Mutations in a Nanobody Against a CENP-V/GFA Domain Protein

The target is a CENP-V/GFA domain-containing protein from Rhodobacterales.

Target sequence: MNIQCHCGQVSVSLPEPPRKLNRCSCSICRRNGALWSYYPANRFIVSGTTDTYIWGDRMIVFHRCQICGVLTHWSHNSDASGDIGINMQNADPNALANIFEYDGHARIE

Starting nanobody, numbered sequentially along the chain: EVKLVESGGGLVQPGGSLRLSCAASGSFFGLFDMGWYRQTPGKQRDLVADIFRKGQTLYGDSVKGRFTISRDNTKNTVYLQMNSLKPEDTAVYYCYGMGLYALSYWGQGTQVTVSS

Predicted starting complex, target first:
């Protein structure tokens, strides 16, 4: 499955479609309307040039197309072994129809 | 480090029931999305059920209506109640957890066999 930013300069190649989508309600995700799917870092390919944004505890690097500004994915700001977040808002809406959505934002106070 | 330990697997007759448990060692269980996946030989792991940190649940199509996932955050434990078991439910069942920054953890698996 391949997805791309609005102008086409950044593309993401995924091994399979997602089964669930995290519509995260955190501060930056809400502002972007982000819709995350998660894949191991070695199971997808990103091509094209992005700008980055790091905030908060600086564990996550947010990527956006340097041309059209669309948020494409996030990566770890370290050599962590966790999954990478892919912004599925860049996919064809028909490809996302009937996929389960959840809110993965749980800042337990 | 988070460790996940499954229990409750075994041999059961068709139409029977089993309850799987997954105990999480470590901290911050309330921040985890938890789930059960299963695998038969020669096939990829398939979703059985998820229970998200806010309590939402998602089931695989083949188990919907027969299996129920639940969690007890005071015991750091996730349960899978499996009813009306069929031979096609025979698999190794893996507990799965995803914590902060999409860091994921897998248990070692427990065998469930549904046979006469």
């Amino acid at each position: 499955m391949n997805i791309q930013c609005h102008c086409g300069q950044v593309s993401v190649s995924l091994p399979e479609p997602p089964r669930k989508l995290n519509r995260c309600s955190c501060s930056i995700c809400r502002r972007n309307g982000a819709l995350w799917s998660y894949y191991p870092a070695n199971r997808f390919i990103v091509s094209g040039t992005t700008d980055t944004y790091i905030w908060g505890d600086r564990m996550i690097v947010f990527h956006r197309c340097q041309i059209c500004g669309v948020l494409t994915h996030w990566s770890h700001n370290s050599d962590a072994s966790g999954d990478i977040g892919i912004n599925m808002q860049n996919a064809d809406p028909n490809a996302l129809a009937n996929i389960f959505e959840y809110d993965g934002h749980a800042r337990i106070e | 480090e988070v460790k996940l330990v499954e229990s409750g697997g075994g041999l059961v007759q068709p139409g029977g029931s089993l309850r799987l448990s997954c105990a999480a060692s470590g901290s911050f269980f309330g921040l985890f999305d938890m789930g059960w996946y299963r695998q038969t030989p020669g096939k990829q792991r398939d979703l059985v059920a998820d229970i998200f940190r806010k309590g939402q649940t998602l089931y695989g199509d083949s188990v919907k209506g027969r299996f129920t996932i639940s969690r007890d955050n005071t015991k750091n434990t996730v349960y899978l109640q499996m009813n009306s078991l069929k031979p096609e439910d025979t698999a190794v069942y893996y507990c799965y957890g995803m914590g902060l920054y999409a860091l994921s953890y897998w248990g070692q698996g427990t065998q469930v066999t549904v046979s006469s």

All structures here are computer models, and all binding effects are predicted from them rather than measured.

Trial 1. With R53S, Q56E and M98K, the binder is predicted to outperform the starting design and becomes the current lead. Binder Met98 lay against target Tyr38 and Asp83, whereas Lys98 forms a salt bridge with Asp83. Binder Ser53 and Glu56 largely relinquish their predecessors' contacts with target Gly104, Ala106, Phe100 and Tyr102. The charge pair, together with new packing elsewhere on target Asp103, His105 and Ile108, may outweigh those losses.

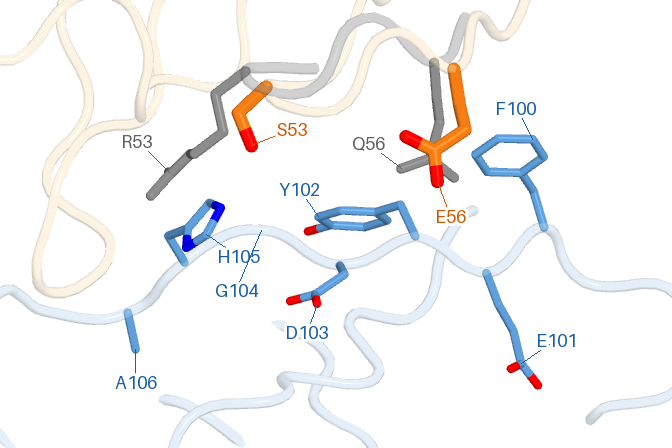
R53S and Q56E beside target Phe100 through Ala106, with old side chains gray, new ones orange and target residues blue. In every panel, a dashed line is a polar contact in that particular model; the text follows the consensus of the predictions, so the two can differ.

Trial 2. For predicted binding, F52S, E56V and L58Q are highly detrimental, and the current lead stands. Binder Phe52 and Leu58 both covered target Lys20 and Phe100, with Phe52 also reaching target Tyr102. The variant cannot be placed reliably, but polar replacements plausibly suit this largely aromatic patch poorly.

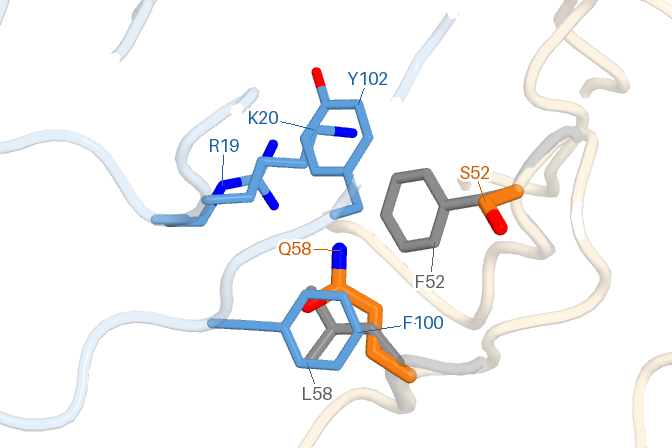
L58Q and F52S, overlaid on the earlier pose, near target Arg19, Lys20, Phe100 and Tyr102.

Trial 3. With D50G, S53L, L100W and Y101R, the binder is expected to bind much less tightly, and the set is dropped. No dependable pose emerges. Likely costs include binder Asp50's salt bridge to target Lys20 and the fit of binder Tyr101, which hydrogen-bonded to target Asp57 and rested on Met59 and Ile60.

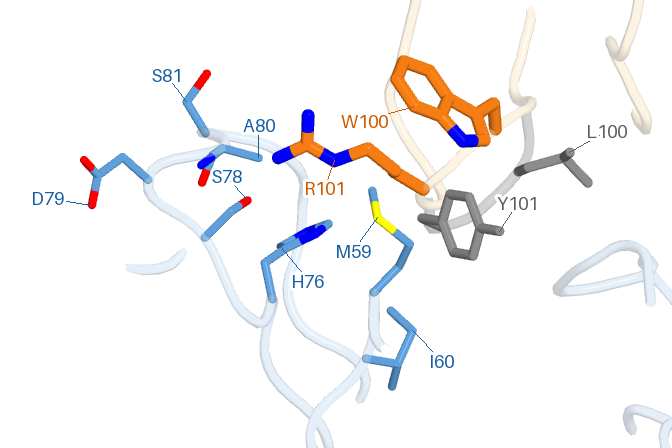
Y101R and L100W, overlaid on the earlier pose, near target Met59, Ile60 and His76.

Trial 4. The computed effect of D33E, E56Q, L103R and S104Q is an increase in binding, and all are carried forward. Binder Glu33, a methylene longer than aspartate, makes a salt bridge with target Lys20. Restored Gln56, whose amide can donate hydrogen bonds, engages the target backbone at Glu101 and Asp103. Binder Gln104 hydrogen-bonds to target Asp83, which serine only grazed, while position 103 remains peripheral. Any of these new polar contacts may contribute.

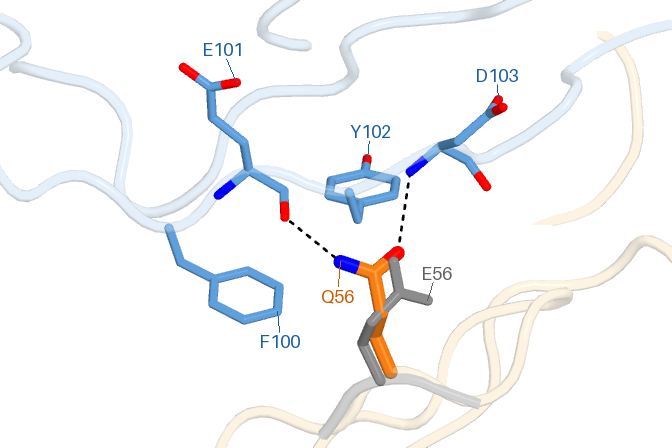
E56Q beside target Phe100, Glu101, Tyr102 and Asp103.

Trial 5. Carrying T57M, L100Q and Q104K, the binder is predicted to underperform the current lead, which is retained. Binder Leu100 nestled against target Arg107 and Ile108; glutamine finds no lasting contact, and binder Phe28 also leaves Ile108. A salt bridge from binder Lys104 to target Asp83, replacing a hydrogen bond, apparently cannot repay the lost packing.

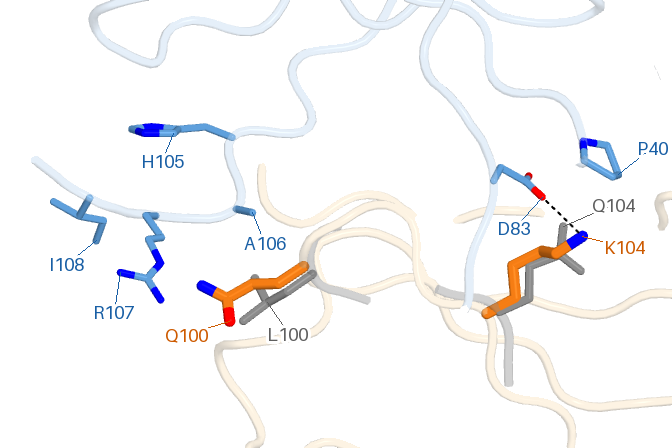
L100Q and Q104K near target Asp83, Arg107 and Ile108.

Trial 6. As far as modelled binding goes, F52L, S53Y and L100R are very harmful, and none is kept. The pose shifts. Binder Leu52 retains target Tyr102 but loses Lys20 and Phe100. Binder Tyr53 finds no stable partner, Arg100 gives up leucine's packing, and Lys54 loses its salt bridge to target Asp103. The damage seems spread across the interface.

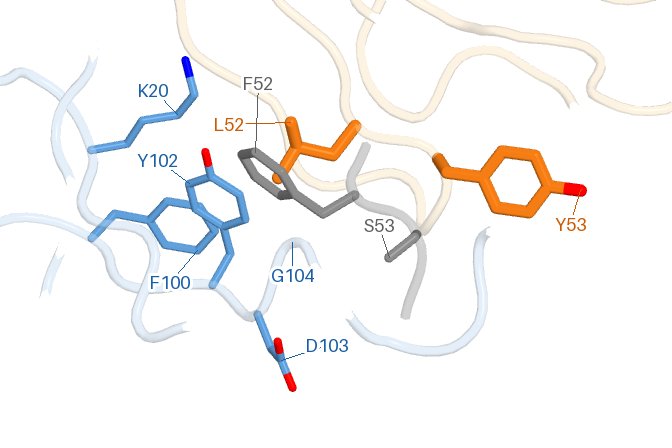
F52L and S53Y near target Lys20, Phe100, Tyr102 and Asp103.

Trial 7. With F28S, F52M and T57D, far weaker binding is expected, so the current lead stays. Binder Met52 touches the same residues as phenylalanine did, but Ser28 loses target Ile108, and binder Lys54 and Gln56 shed contacts with target Tyr102 and Asp103. A flexible chain at position 52 may support its neighbours less well than a ring, although the accompanying mutations could equally be responsible.

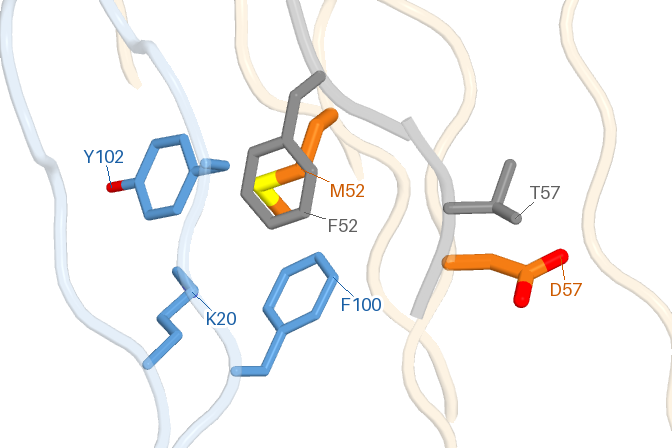
F52M and T57D beside target Lys20, Phe100 and Tyr102.

Trial 8. L31I, S53F and L100Q bring a decrease in predicted binding and are discarded. Binder Phe53 gains contact with target Ala106, but binder positions 28, 31 and 100 all release target Ile108. As in trial 5, a polar side chain at position 100 appears a poor substitute for leucine.

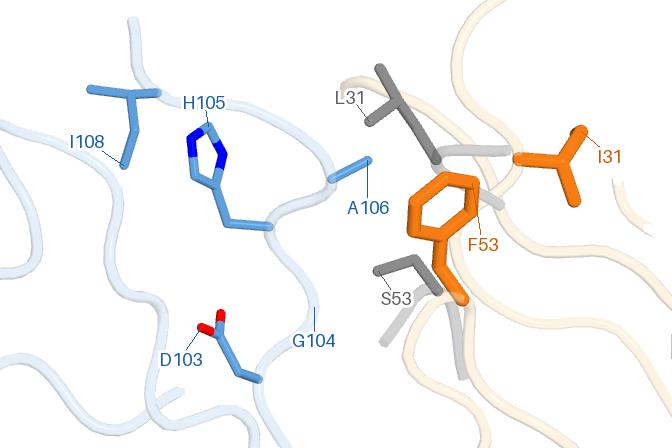
S53F and L31I near target Gly104, Ala106 and Ile108.

Trial 9. The variant with D50N, Y101F and R103Y is predicted to fall short of the current lead and is set aside. Binder Asn50 reduces the salt bridge with target Lys20 to a hydrogen bond. Binder Phe101 keeps much of tyrosine's packing but lacks the hydroxyl for target Asp57, and binder Ala102 parts from target Asp83. New contacts from binder Tyr103 to target His76 and Asp79 seem insufficient compensation.

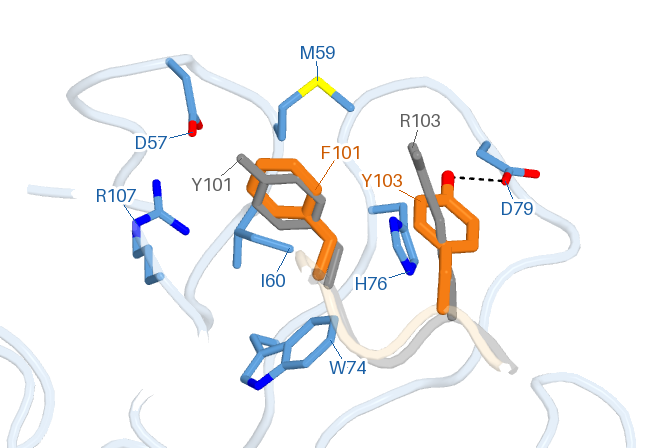
Y101F and R103Y among target Asp57, Met59, Ile60, His76 and Asp79.

Trial 10. For computed affinity, D50S, F52L and Y101W are severely detrimental, leaving the current lead in place. The mutations remove a charge partner of target Lys20, take a ring away from target Phe100 and Tyr102, and enlarge the residue facing target Asp57. Without a trustworthy pose, their separate effects remain unknown.

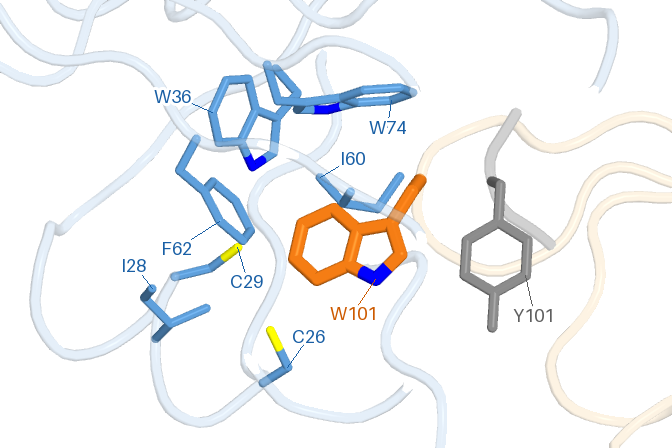
Y101W with target Trp36, Ile60, Phe62 and Trp74.

Trial 11. With L31I, L58S and R103L, the binder is expected to hold far less tightly, and the set is rejected. Its placement is uncertain. Binder Leu31 had touched target Ile108, and binder Leu58 had covered target Lys20 and Phe100, a surface that serine is probably too small and polar to cover.

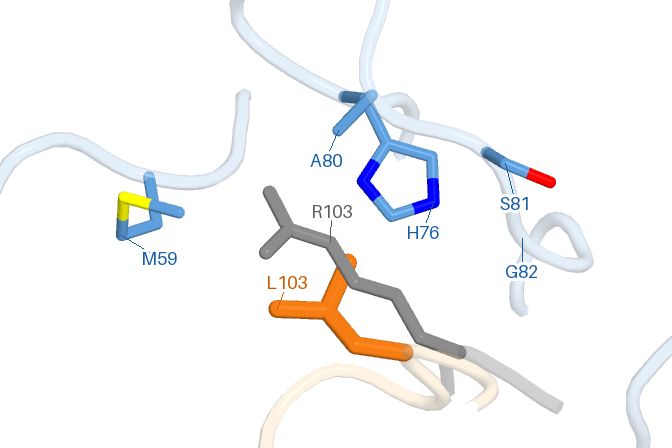
R103L near target Met59, His76 and Ser81.

Trial 12. F29S, L31F and M34V yield an increase in predicted binding, and this variant becomes the current lead. None of the new side chains contacts the target consistently, and binder positions 28 and 31 lose target Ile108, so their own contacts do not explain the gain. Unchanged binder Phe32, however, now settles against target Tyr38, Tyr102 and Gly104, suggesting an indirect effect on the shape of CDR1.

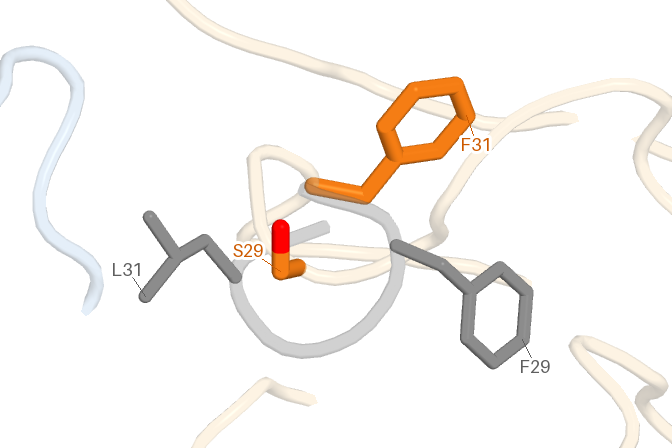
L31F and F29S, with the old binder overlaid on the new pose and no target residue close enough to draw.

Trial 13. Bearing F32I, E33S, Y101F and A102L, the binder is predicted to trail the current lead badly and is not kept. No reliable pose results. The set removes the binder's Phe32 ring, Glu33 charge and Tyr101 hydroxyl, all previously engaged. Leucine may also crowd the site where binder Ala102 met target Tyr38, Trp74 and Asp83.

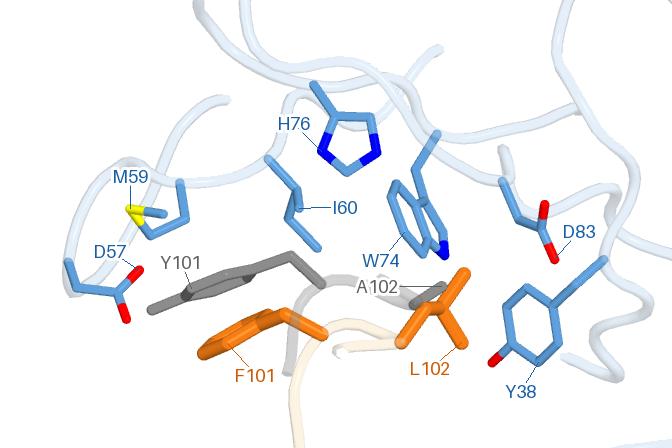
Y101F and A102L near target Tyr38, Asp57, Trp74 and Asp83.

Trial 14. In terms of modelled binding, E33W, D50Y and T57F are strongly unfavorable, and the current lead holds. Binder Glu33 and Asp50 both formed salt bridges with target Lys20. Bulky, neutral rings cannot supply that charge and may obstruct the approach, though the variant's pose is unresolved.

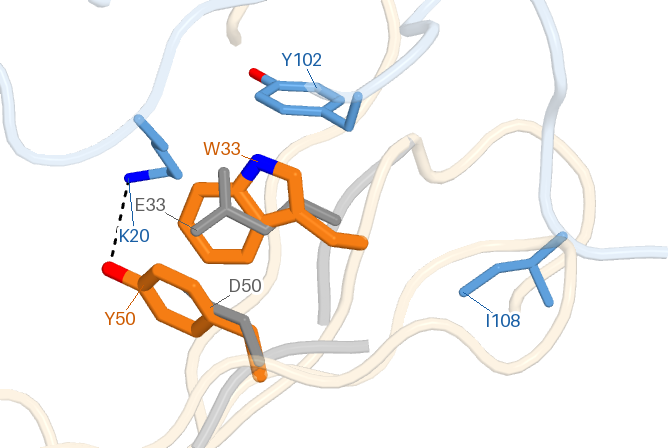
E33W and D50Y with target Lys20, Tyr102 and Ile108.

Trial 15. With F52V, R103L and Q104N, weaker binding is expected, and the mutations are dropped. Binder Val52 no longer reaches target Phe100, and binder Lys54 loses its salt bridge with target Asp103. Binder Leu103 trades a hydrogen bond to target Ser81 for packing on His76, while binder Asn104 still bonds to target Asp83. Losing the ring at position 52 is again a plausible cost.

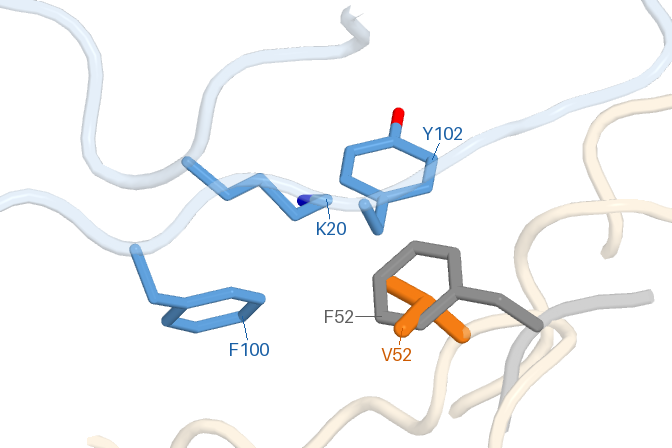
F52V beside target Lys20, Phe100 and Tyr102.

Trial 16. The computed change for F32S, K54T and K98W is a decrease in binding, so the current lead remains. Binder Ser32 keeps only target Gly104 from phenylalanine's broad footprint, and the salt bridges to target Asp103 and Asp83 disappear. Binder Trp98 lies against target Tyr38, Trp74 and Ala106 and hydrogen-bonds to Asp83, apparently too little in exchange.

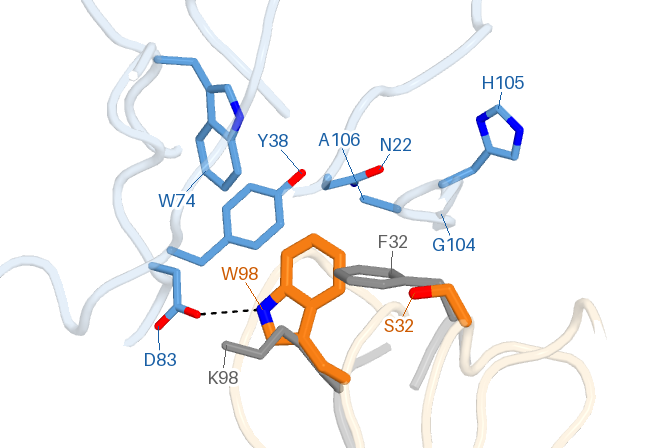
F32S and K98W near target Tyr38, Trp74, Asp83 and Gly104.

The best design is that of trial 12, predicted to bind far better than the start. It carries F29S, L31F, D33E, M34V, R53S, M98K, L103R and S104Q.

Final sequence: EVKLVESGGGLVQPGGSLRLSCAASGSFSGFFEVGWYRQTPGKQRDLVADIFSKGQTLYGDSVKGRFTISRDNTKNTVYLQMNSLKPEDTAVYYCYGKGLYARQYWGQGTQVTVSS

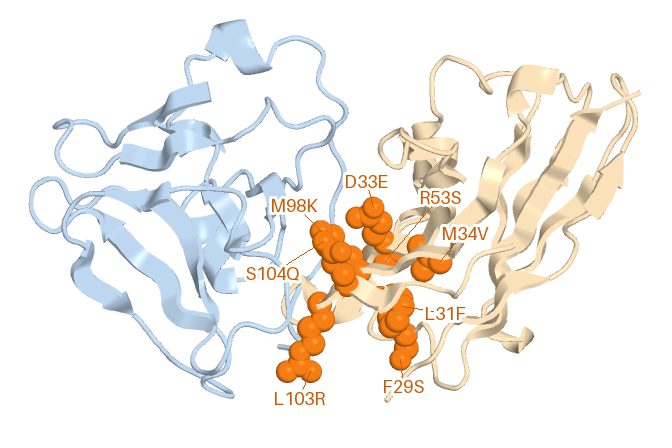
The final complex, with the target pale blue, the binder pale orange and side chains that differ from the start as orange spheres.

Because mutations always came in groups, preferences at single positions are inferences. The predictions favor complementary charges: binder Glu33 and Asp50 around target Lys20, and binder Lys54 and Lys98 opposite target Asp103 and Asp83, respectively. They also favor glutamines at binder positions 56 and 104, hydrogen-bonding to the target backbone and to target Asp83.

For packing, the predictions favor binder Phe52 and Leu58 over target Lys20 and Phe100, binder Phe32 against target Tyr38 and Tyr102, and binder Leu100 on target Arg107 and Ile108. Binder Tyr101 supplies both a ring and a hydroxyl near target Asp57, and small binder Ala102 fits beside target Trp74. The predictions disfavor removing the acids around target Lys20, replacing binder Phe32, Phe52 or Tyr101, and making binder positions 58 or 100 polar, even when new contacts appear elsewhere.